Designing a minibinder against a plastocyanin-like domain

The target is a plastocyanin-like domain-containing protein from Burkholderiales, possibly just one domain of it: MPAMASKPQGQTMPTPADPGNPASVGGPGAASAVSQTIRILADDKMRFSPDVVHVKPGETVRIVVVNQGQMRHELTIGVQSELVEHAKMMAAMPDMPNGEEPNMVAVAPQGRGELIWRFGQPGTVPFACTMPGHMQAGMIGRFIVD

The starting binder is a helical miniprotein of 77 residues: GREDEDAAARAMLELAIAYLRRRWARGRISFRRAIAILRLLARLARSRLPDNPELYERILKKIEELRREIEEDERRR

Predicted structure:
Amino acid sequence: MPAMASKPQGQTMPTPADPGNPASVGGPGAASAVSQTIRILADDKMRFSPDVVHVKPGETVRIVVVNQGQMRHELTIGVQSELVEHAKMMAAMPDMPNGEEPNMVAVAPQGRGELIWRFGQPGTVPFACTMPGHMQAGMIGRFIVD
Amino acid sequence: GREDEDAAARAMLELAIAYLRRRWARGRISFRRAIAILRLLARLARSRLPDNPELYERILKKIEELRREIEEDERRR
Repeated sequence: MPAMASKPQGQTMPTPADPGNPASVGGPGAASAVSQTIRILADDKMRFSPDVVHVKPGETVRIVVVNQGQMRHELTIGVQSELVEHAKMMAAMPDMPNGEEPNMVAVAPQGRGELIWRFGQPGTVPFACTMPGHMQAGMIGRFIVD
Repeated sequence: GREDEDAAARAMLELAIAYLRRRWARGRISFRRAIAILRLLARLARSRLPDNPELYERILKKIEELRREIEEDERRR
């Protein structure tokens, strides 16, 4: 077996605050593995209700987002630096296609959508609305994995 | 001026290309969406750099490099 590498040696330094650590926030889950369904309301006062949700390690959760407002809203899961980066890109390129990403659900005014997410190890998993200006106005929340 | 506009367009396009590469590597964007964004970036490069074919071609090269990476990764999934 000529190419058996013993392990990656960390040949490149990770960039500071690399938001790509999948163990810290989880990943897309299978519908067949869902153990609970939760509802999060989004509104035009730039709030999620609830904005703190407790889940168990390893749990797959169906997250139903209900938009009670007249503005488009999103729920995006990611590490804080990812959420900030995405919000900046949305502001810079408002016509960029969105809404089909594995870590987000976009919800039209008065509509609903869902995201199925498998949580990992204990910790905090941030989420936000990354529509331009909404995160800055406080449209944020978190899952507590415990 | 036009030089300033070209510099701003280059900066925006390069930032968007780098951002898309990171989202793809992290599994934060679908194949279909990533291809749609690459098409958008190519259109923006053409419209924002109408009188700078050298810079336009450099940007297109970066877009095509990323497209090949994404298509190859998708074949492996």

Every structure and outcome here is a model's prediction, and none has been checked by experiment.

Let's look at the site. A target helix presents E82, E85, H86 and M89, and leads into a loop running from M93, through M96 and P97, to E100, E101, P102 and N103. The surface thus mixes methionines with acidic side chains.

The binder's first helix lays M12, L15 and Y19 against the target's M93, M89 and H86, while binder R22 and R26 pair with target E85, and binder R23 with target E101. In the following loop, binder R28 reaches target E82. The second helix brings R33, I37 and L41 to the target's loop. Each candidate is made from the running best and compared with it, beginning with this design.

1. The first candidate combines R22E, R28S, R33H and L41T, and the calculation strongly disfavors it. The three arginines had formed salt bridges with target E85, E82 and E101, and binder L41 had rested on target M93. No reliable binding pose emerges. Removing positive charge and adding an acid near E85 probably suits this surface poorly, though no single change can be blamed.

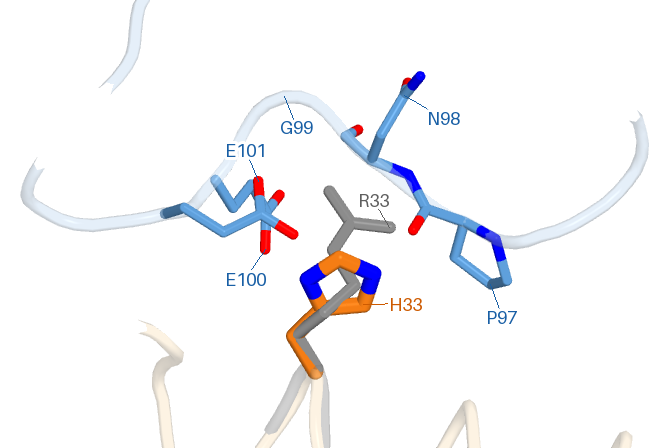
R33H near target P97 through E101, with the variant laid onto the earlier pose; close-ups show old side chains in gray, new ones in orange and target residues in blue. Throughout, dashed lines are the polar contacts of just the one model drawn; the text goes by what most predictions agree on, which may be fewer bonds.

2. R22H, on its own, is disfavored. The arginine in the first helix had paired with target E85, and with histidine the model cannot place the binder with confidence. Histidine is shorter and mostly uncharged, so the likely cost is that salt bridge.

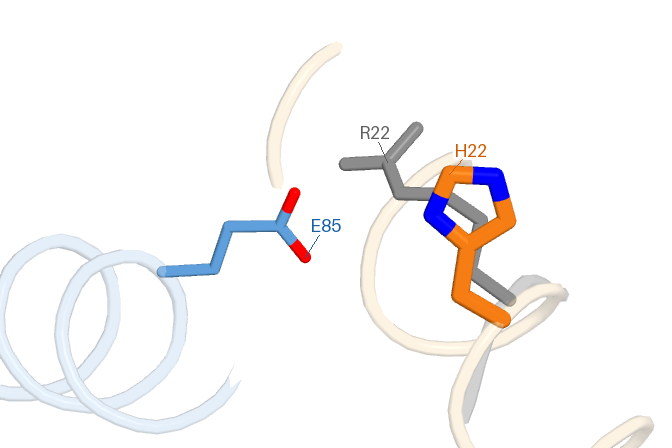
R22H beside target E85.

3. Next come A16D, R22L, R26M and R28L, which together are heavily disfavored. The arginines that paired with target E85 and E82 all become hydrophobic, and binder position 16, at the edge of target M89 and M93, acquires a charge. The pose is uncertain, but both kinds of swap look chemically mismatched.

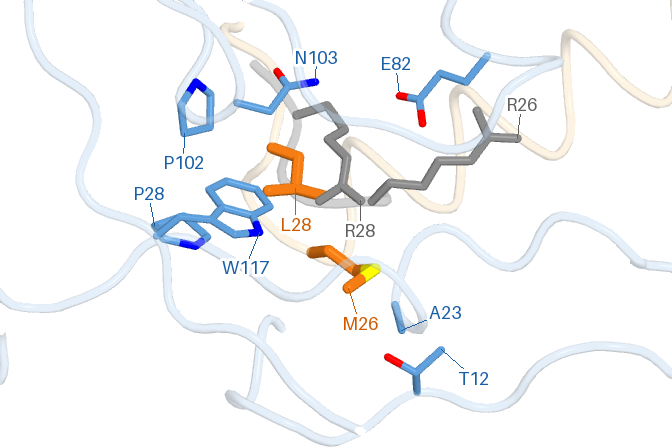
R28L and R26M, with target residues including E82, P102, N103 and W117.

4. The calculation disfavors R22Y with I37V. Tyrosine cannot replace arginine's charge opposite target E85, and valine offers less bulk where binder I37 met target M96. Again there is no dependable pose. The loss of R22 could be enough, judging from candidate 2.

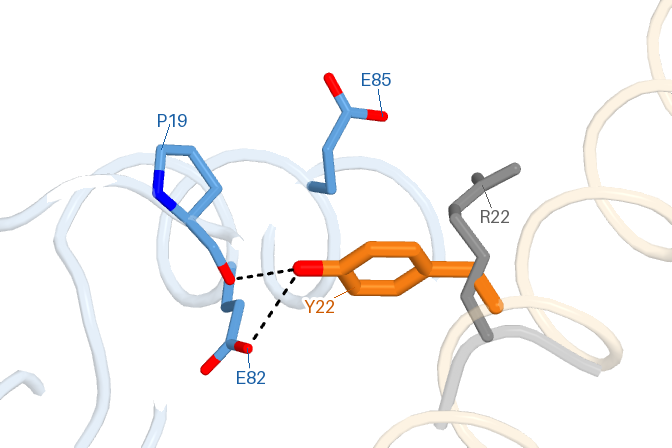
R22Y with target P19, E82 and E85.

5. Y19W and R23K, both in the first helix, are strongly favored and give a new running best. The tyrosine had lain against target E85, H86 and M89, hydrogen bonding to H86. Tryptophan covers the same residues and extends to M93 and M96, whose flexible side chains suit a broad aromatic ring. The lysine keeps the salt bridge to target E101 and takes over hydrogen bonding to H86. The pair seems to add nonpolar coverage while preserving the polar links, though we cannot divide the credit.

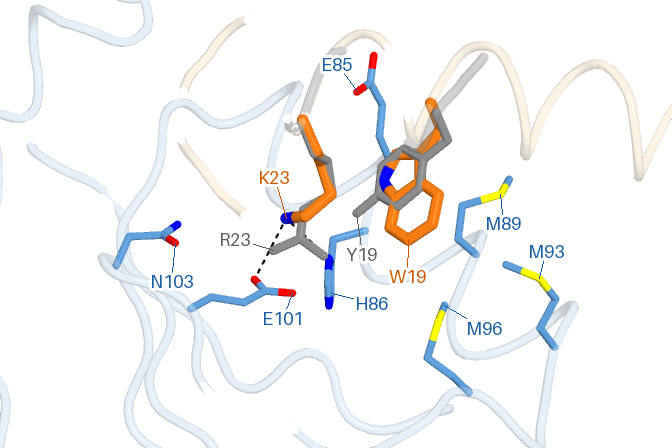
Y19W and R23K among target E85, H86, M89, M93, M96 and E101.

6. L15I with R28P is disfavored by a wide margin. Binder position 15 only grazes target M89 either way. R28, however, had a salt bridge to target E82 and a hydrogen bond to the backbone of target P22, whereas proline merely leans on P102 and N103. Binder K23 also loses its bonds to H86 and E101, suggesting that the disturbance spreads beyond the loop.

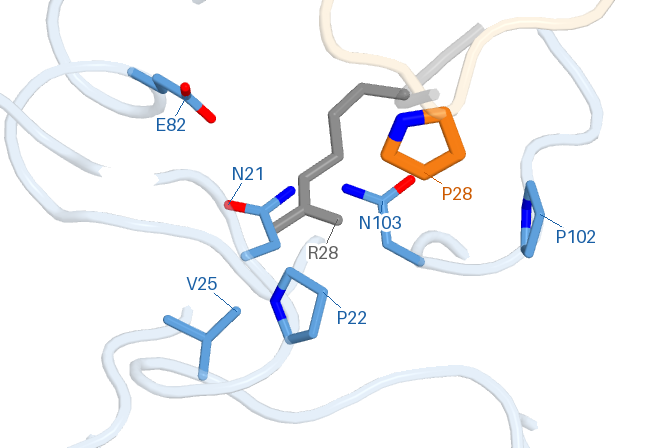
R28P with target P22, E82, P102 and N103.

7. Now take R28G with L41F, a pair the calculation disfavors. Phenylalanine in the second helix makes fuller contact with target M93 than leucine did. But glycine gives up the links to target P22 and E82, and binder K23 no longer bonds to target H86. The extra packing apparently does not cover those losses.

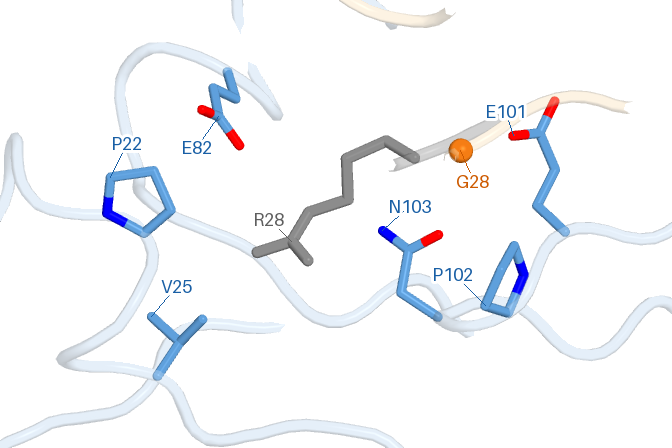
R28G near target P22, E82 and E101 through N103.

8. R28E and L41R together are strongly disfavored. One puts a negative charge where the binder had paired with target E82, and the other puts a positive charge beside hydrophobic target M93. Either could be harmful, and without a trustworthy pose we cannot say which matters more.

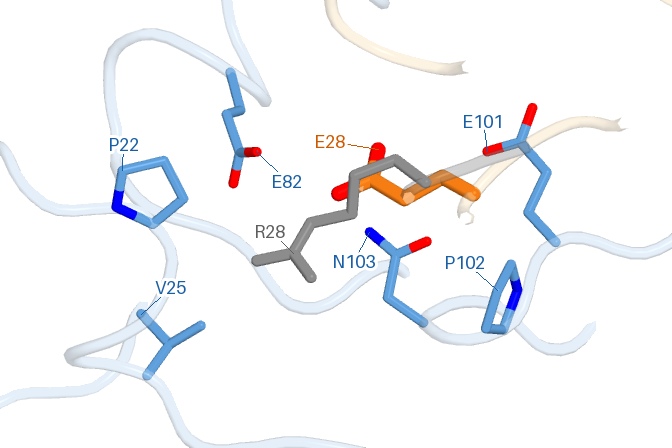
R28E near target P22 and E82, with the variant laid onto the earlier pose.

9. With W19H and R26N, the candidate is disfavored. Histidine still meets target E85, H86 and M89, but falls short of M93 and M96. Asparagine stays against target P22 while giving up the arginine's salt bridges to E82 and E85. Binder M12 and L15 pick up some packing, seemingly too little to compensate.

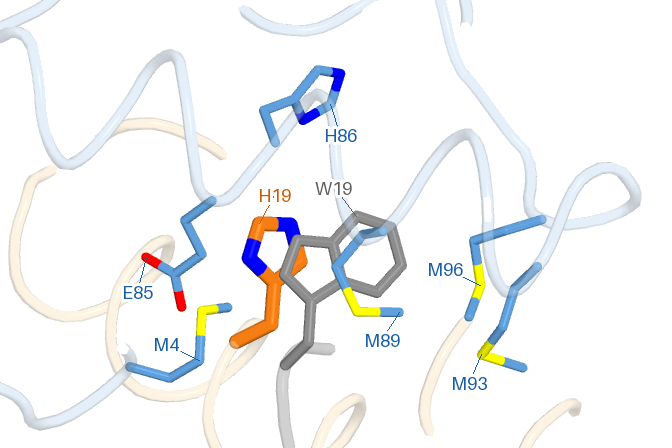
W19H with target E85, H86, M89, M93 and M96.

10. The calculation disfavors W19Y paired with R26Y. Tyrosine at 19 recovers its hydrogen bond to target H86 but loses M93 and M96, while binder K23 lets go of H86 and E101. Tyrosine at 26 touches target P22 and forms no salt bridge. Like candidate 9, this shrinks the ring and removes a charge at once, so the two effects remain entangled.

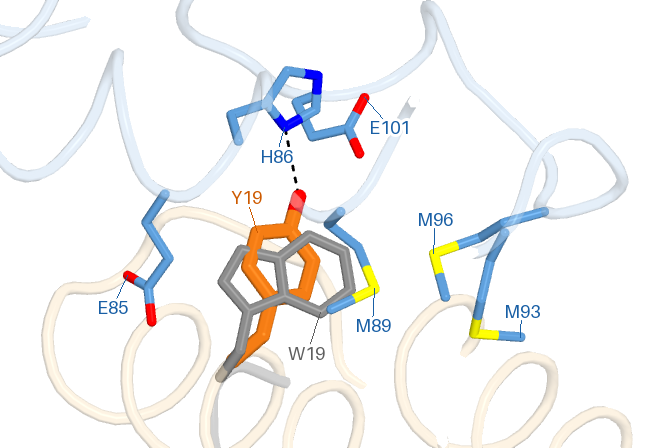
W19Y with target E85, H86, M89, M93, M96 and E101.

11. The single change L40F is favored, and it joins the running best. From the second helix, leucine had contacted target M93 and D95, and phenylalanine reaches M96 and P97 as well. Nearby, binder W19 trades target M93 for M90, and binder A16 gains M89. Aromatic rings pack well against methionine and proline, which probably explains the benefit.

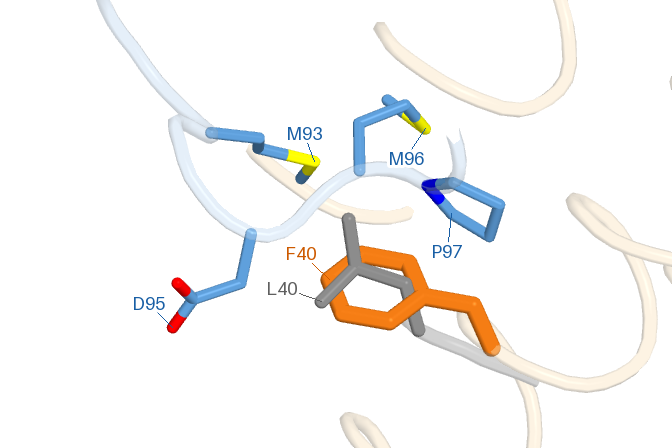
L40F against target M93, D95, M96 and P97.

12. L15E is neither favored nor disfavored, so the running best stays. Leucine had only brushed target M89, while glutamate packs against it and forms a salt bridge with target K88. That bridge brings no evident gain, perhaps because an exposed charge pair competes with water.

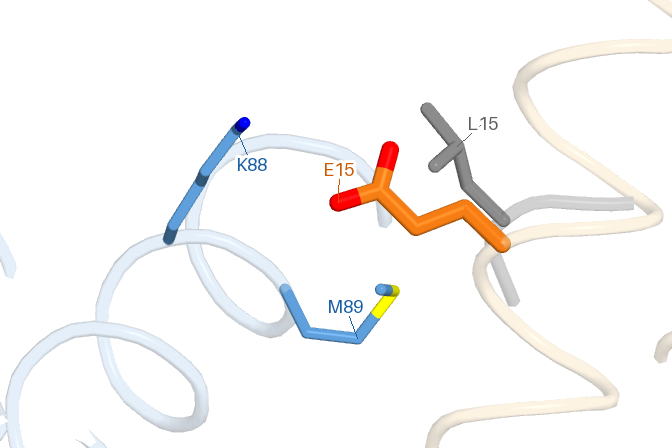
L15E with target K88 and M89.

13. S30T with R33L is favored by the calculation, and both changes carry forward. Position 30, in the binder's loop, remains in glancing contact with target E100 and P102. At 33, arginine's salt bridge to target E101 and hydrogen bond to the P97 backbone give way to leucine packing on P97, E100 and E101. So this arginine is replaceable, possibly because a compact nonpolar group fits the target's loop well, although the threonine may contribute too.

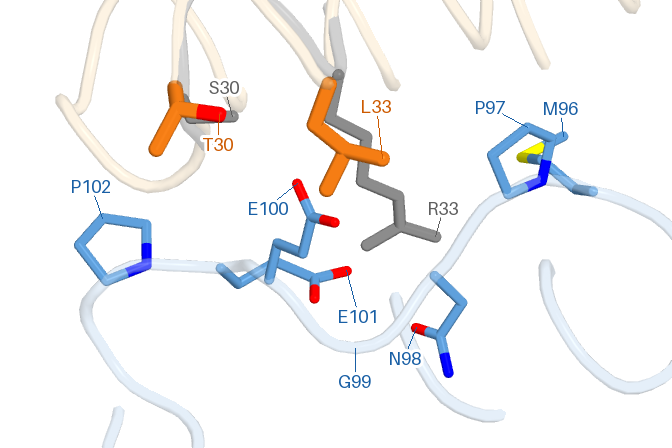
R33L and S30T along target M96 through P102.

14. G27F plus R32L is heavily disfavored. Phenylalanine in the binder's loop gains contact with target N103, and leucine loses the arginine's light touch on target E100. Binder R26 switches from target E85 to E82, and binder A16 and W19 lose M89 and M90, respectively. Glycine may allow a turn that phenylalanine strains, but the contacts do not settle the cause.

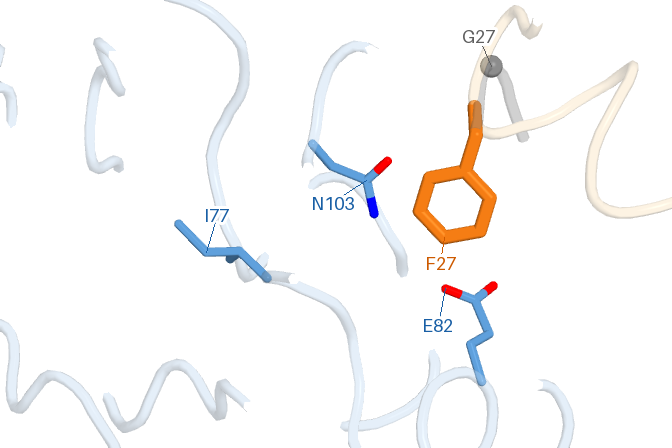
G27F with target I77, E82 and N103.

15. The calculation is indifferent to L44Y with Y56F, and neither is kept at this step. Tyrosine at 44 sits on target M93 just as leucine did, and position 56, in the third helix, has no lasting contact with the target in either form.

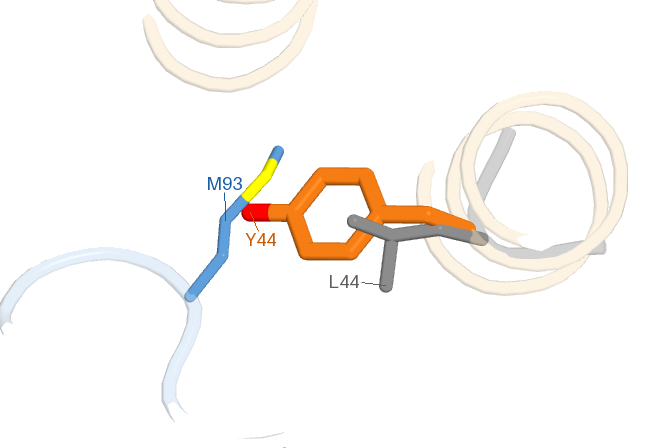
L44Y beside target M93.

16. This candidate carries A16M, R22H, R32A and L33V, and it is strongly disfavored. Methionine keeps the alanine's partners, target M89 and M93, but positions 22 and 32 lose touch with the target. Valine meets target G99 in place of P97, E100 and E101. The whole binder shifts, and both R22's and R26's salt bridges to target E85 disappear. R22H was already costly alone, and the others may add to that.

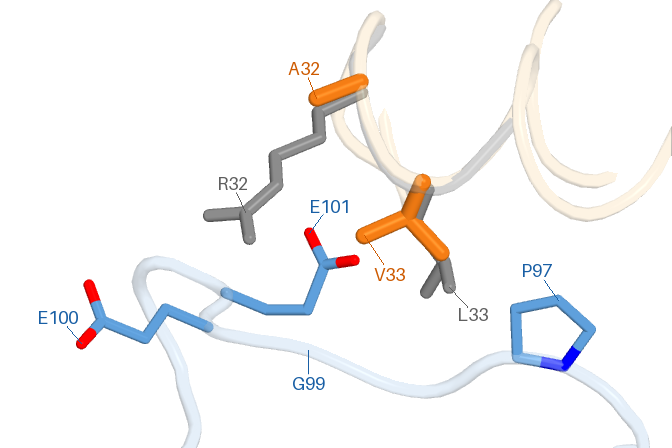
L33V and R32A near target P97, G99, E100 and E101, with the old binder laid onto the new pose.

17. L13I, R26Q, L33F and F40A are, as a group, disfavored by a large margin. Phenylalanine at 33 adds contact with target N98, and position 13 loses only a faint contact with target M93. Glutamine, though, drops the salt bridge to target E85, and alanine at 40 scarcely reaches the loop that phenylalanine covered. Binder A16 loses target M89 and M93 too. Given candidate 11, removing the ring at 40 is a likely contributor.

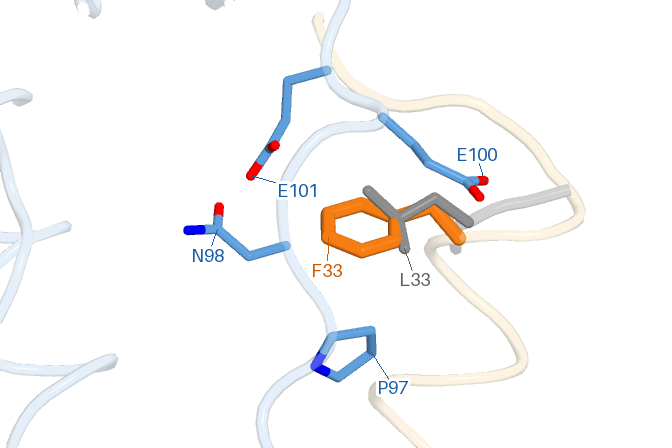
L33F with target P97, N98, E100 and E101.

18. The calculation favors the combination of A11E, M12L, I29A and L44Y, which becomes the running best. Leucine at 12 contacts target A92 as well as M93, which the methionine already met. E11 makes no steady contact, A29 only skims target P102, and Y44 stays on M93. Meanwhile, binder K23 regains its salt bridge to target E101, and binder T30 settles against P102. L44Y made no evident difference in candidate 15, which hints at the other changes, but none is isolated.

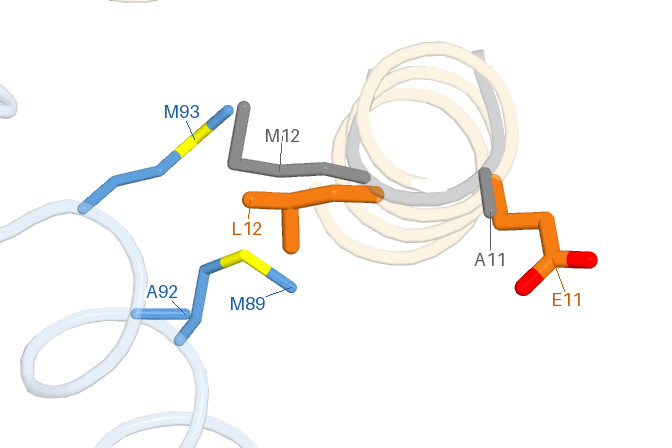
M12L and A11E near target M89, A92 and M93.

That candidate is the best overall, strongly favored over the start and with a confidently predicted interface. It carries A11E, M12L, Y19W, R23K, I29A, S30T, R33L, L40F and L44Y.

Its sequence is: GREDEDAAARELLELAIAWLRRKWARGRATFRLAIAILRFLARYARSRLPDNPELYERILKKIEELRREIEEDERRR

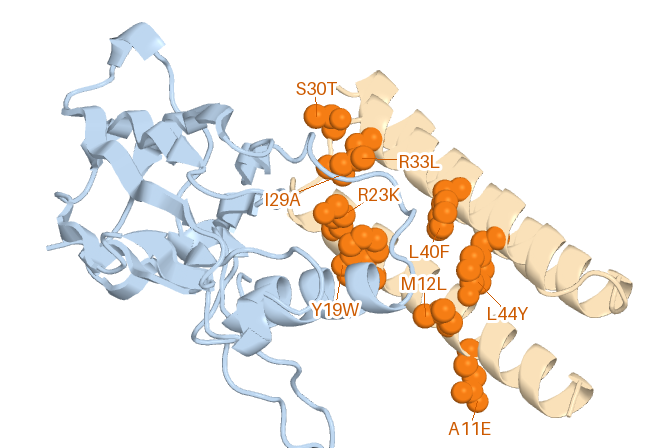
The final complex, with the target in pale blue, the binder in pale orange and side chains that differ from the start as orange spheres.

So what does this target want? The predictions favor nonpolar coverage of its methionines, bordered by positive charge. Binder W19 spans target H86, M89 and M96, and binder F40 covers M93, D95, M96 and P97, with F40 the one gain traced to a single change. Around them, binder L12, A16, L33, I37, L41 and Y44 complete the packing.

At the border, the predictions favor arginines at binder 22 and 26 facing target E85, an arginine at 28 facing E82 and the P22 backbone, and a lysine at 23 linking H86 and E101. The case for R22 is the most direct, since the others were only changed in combination. Salt bridges are not all equally useful, as the one at 33 can go and a new one at 15 adds no clear benefit.

The predictions argue against neutralizing or reversing those border charges and against shrinking the rings at 19 and 40. More tentatively, they discourage charges at 16 and 41, beside the target's methionines, and a bulky replacement for the binder's G27.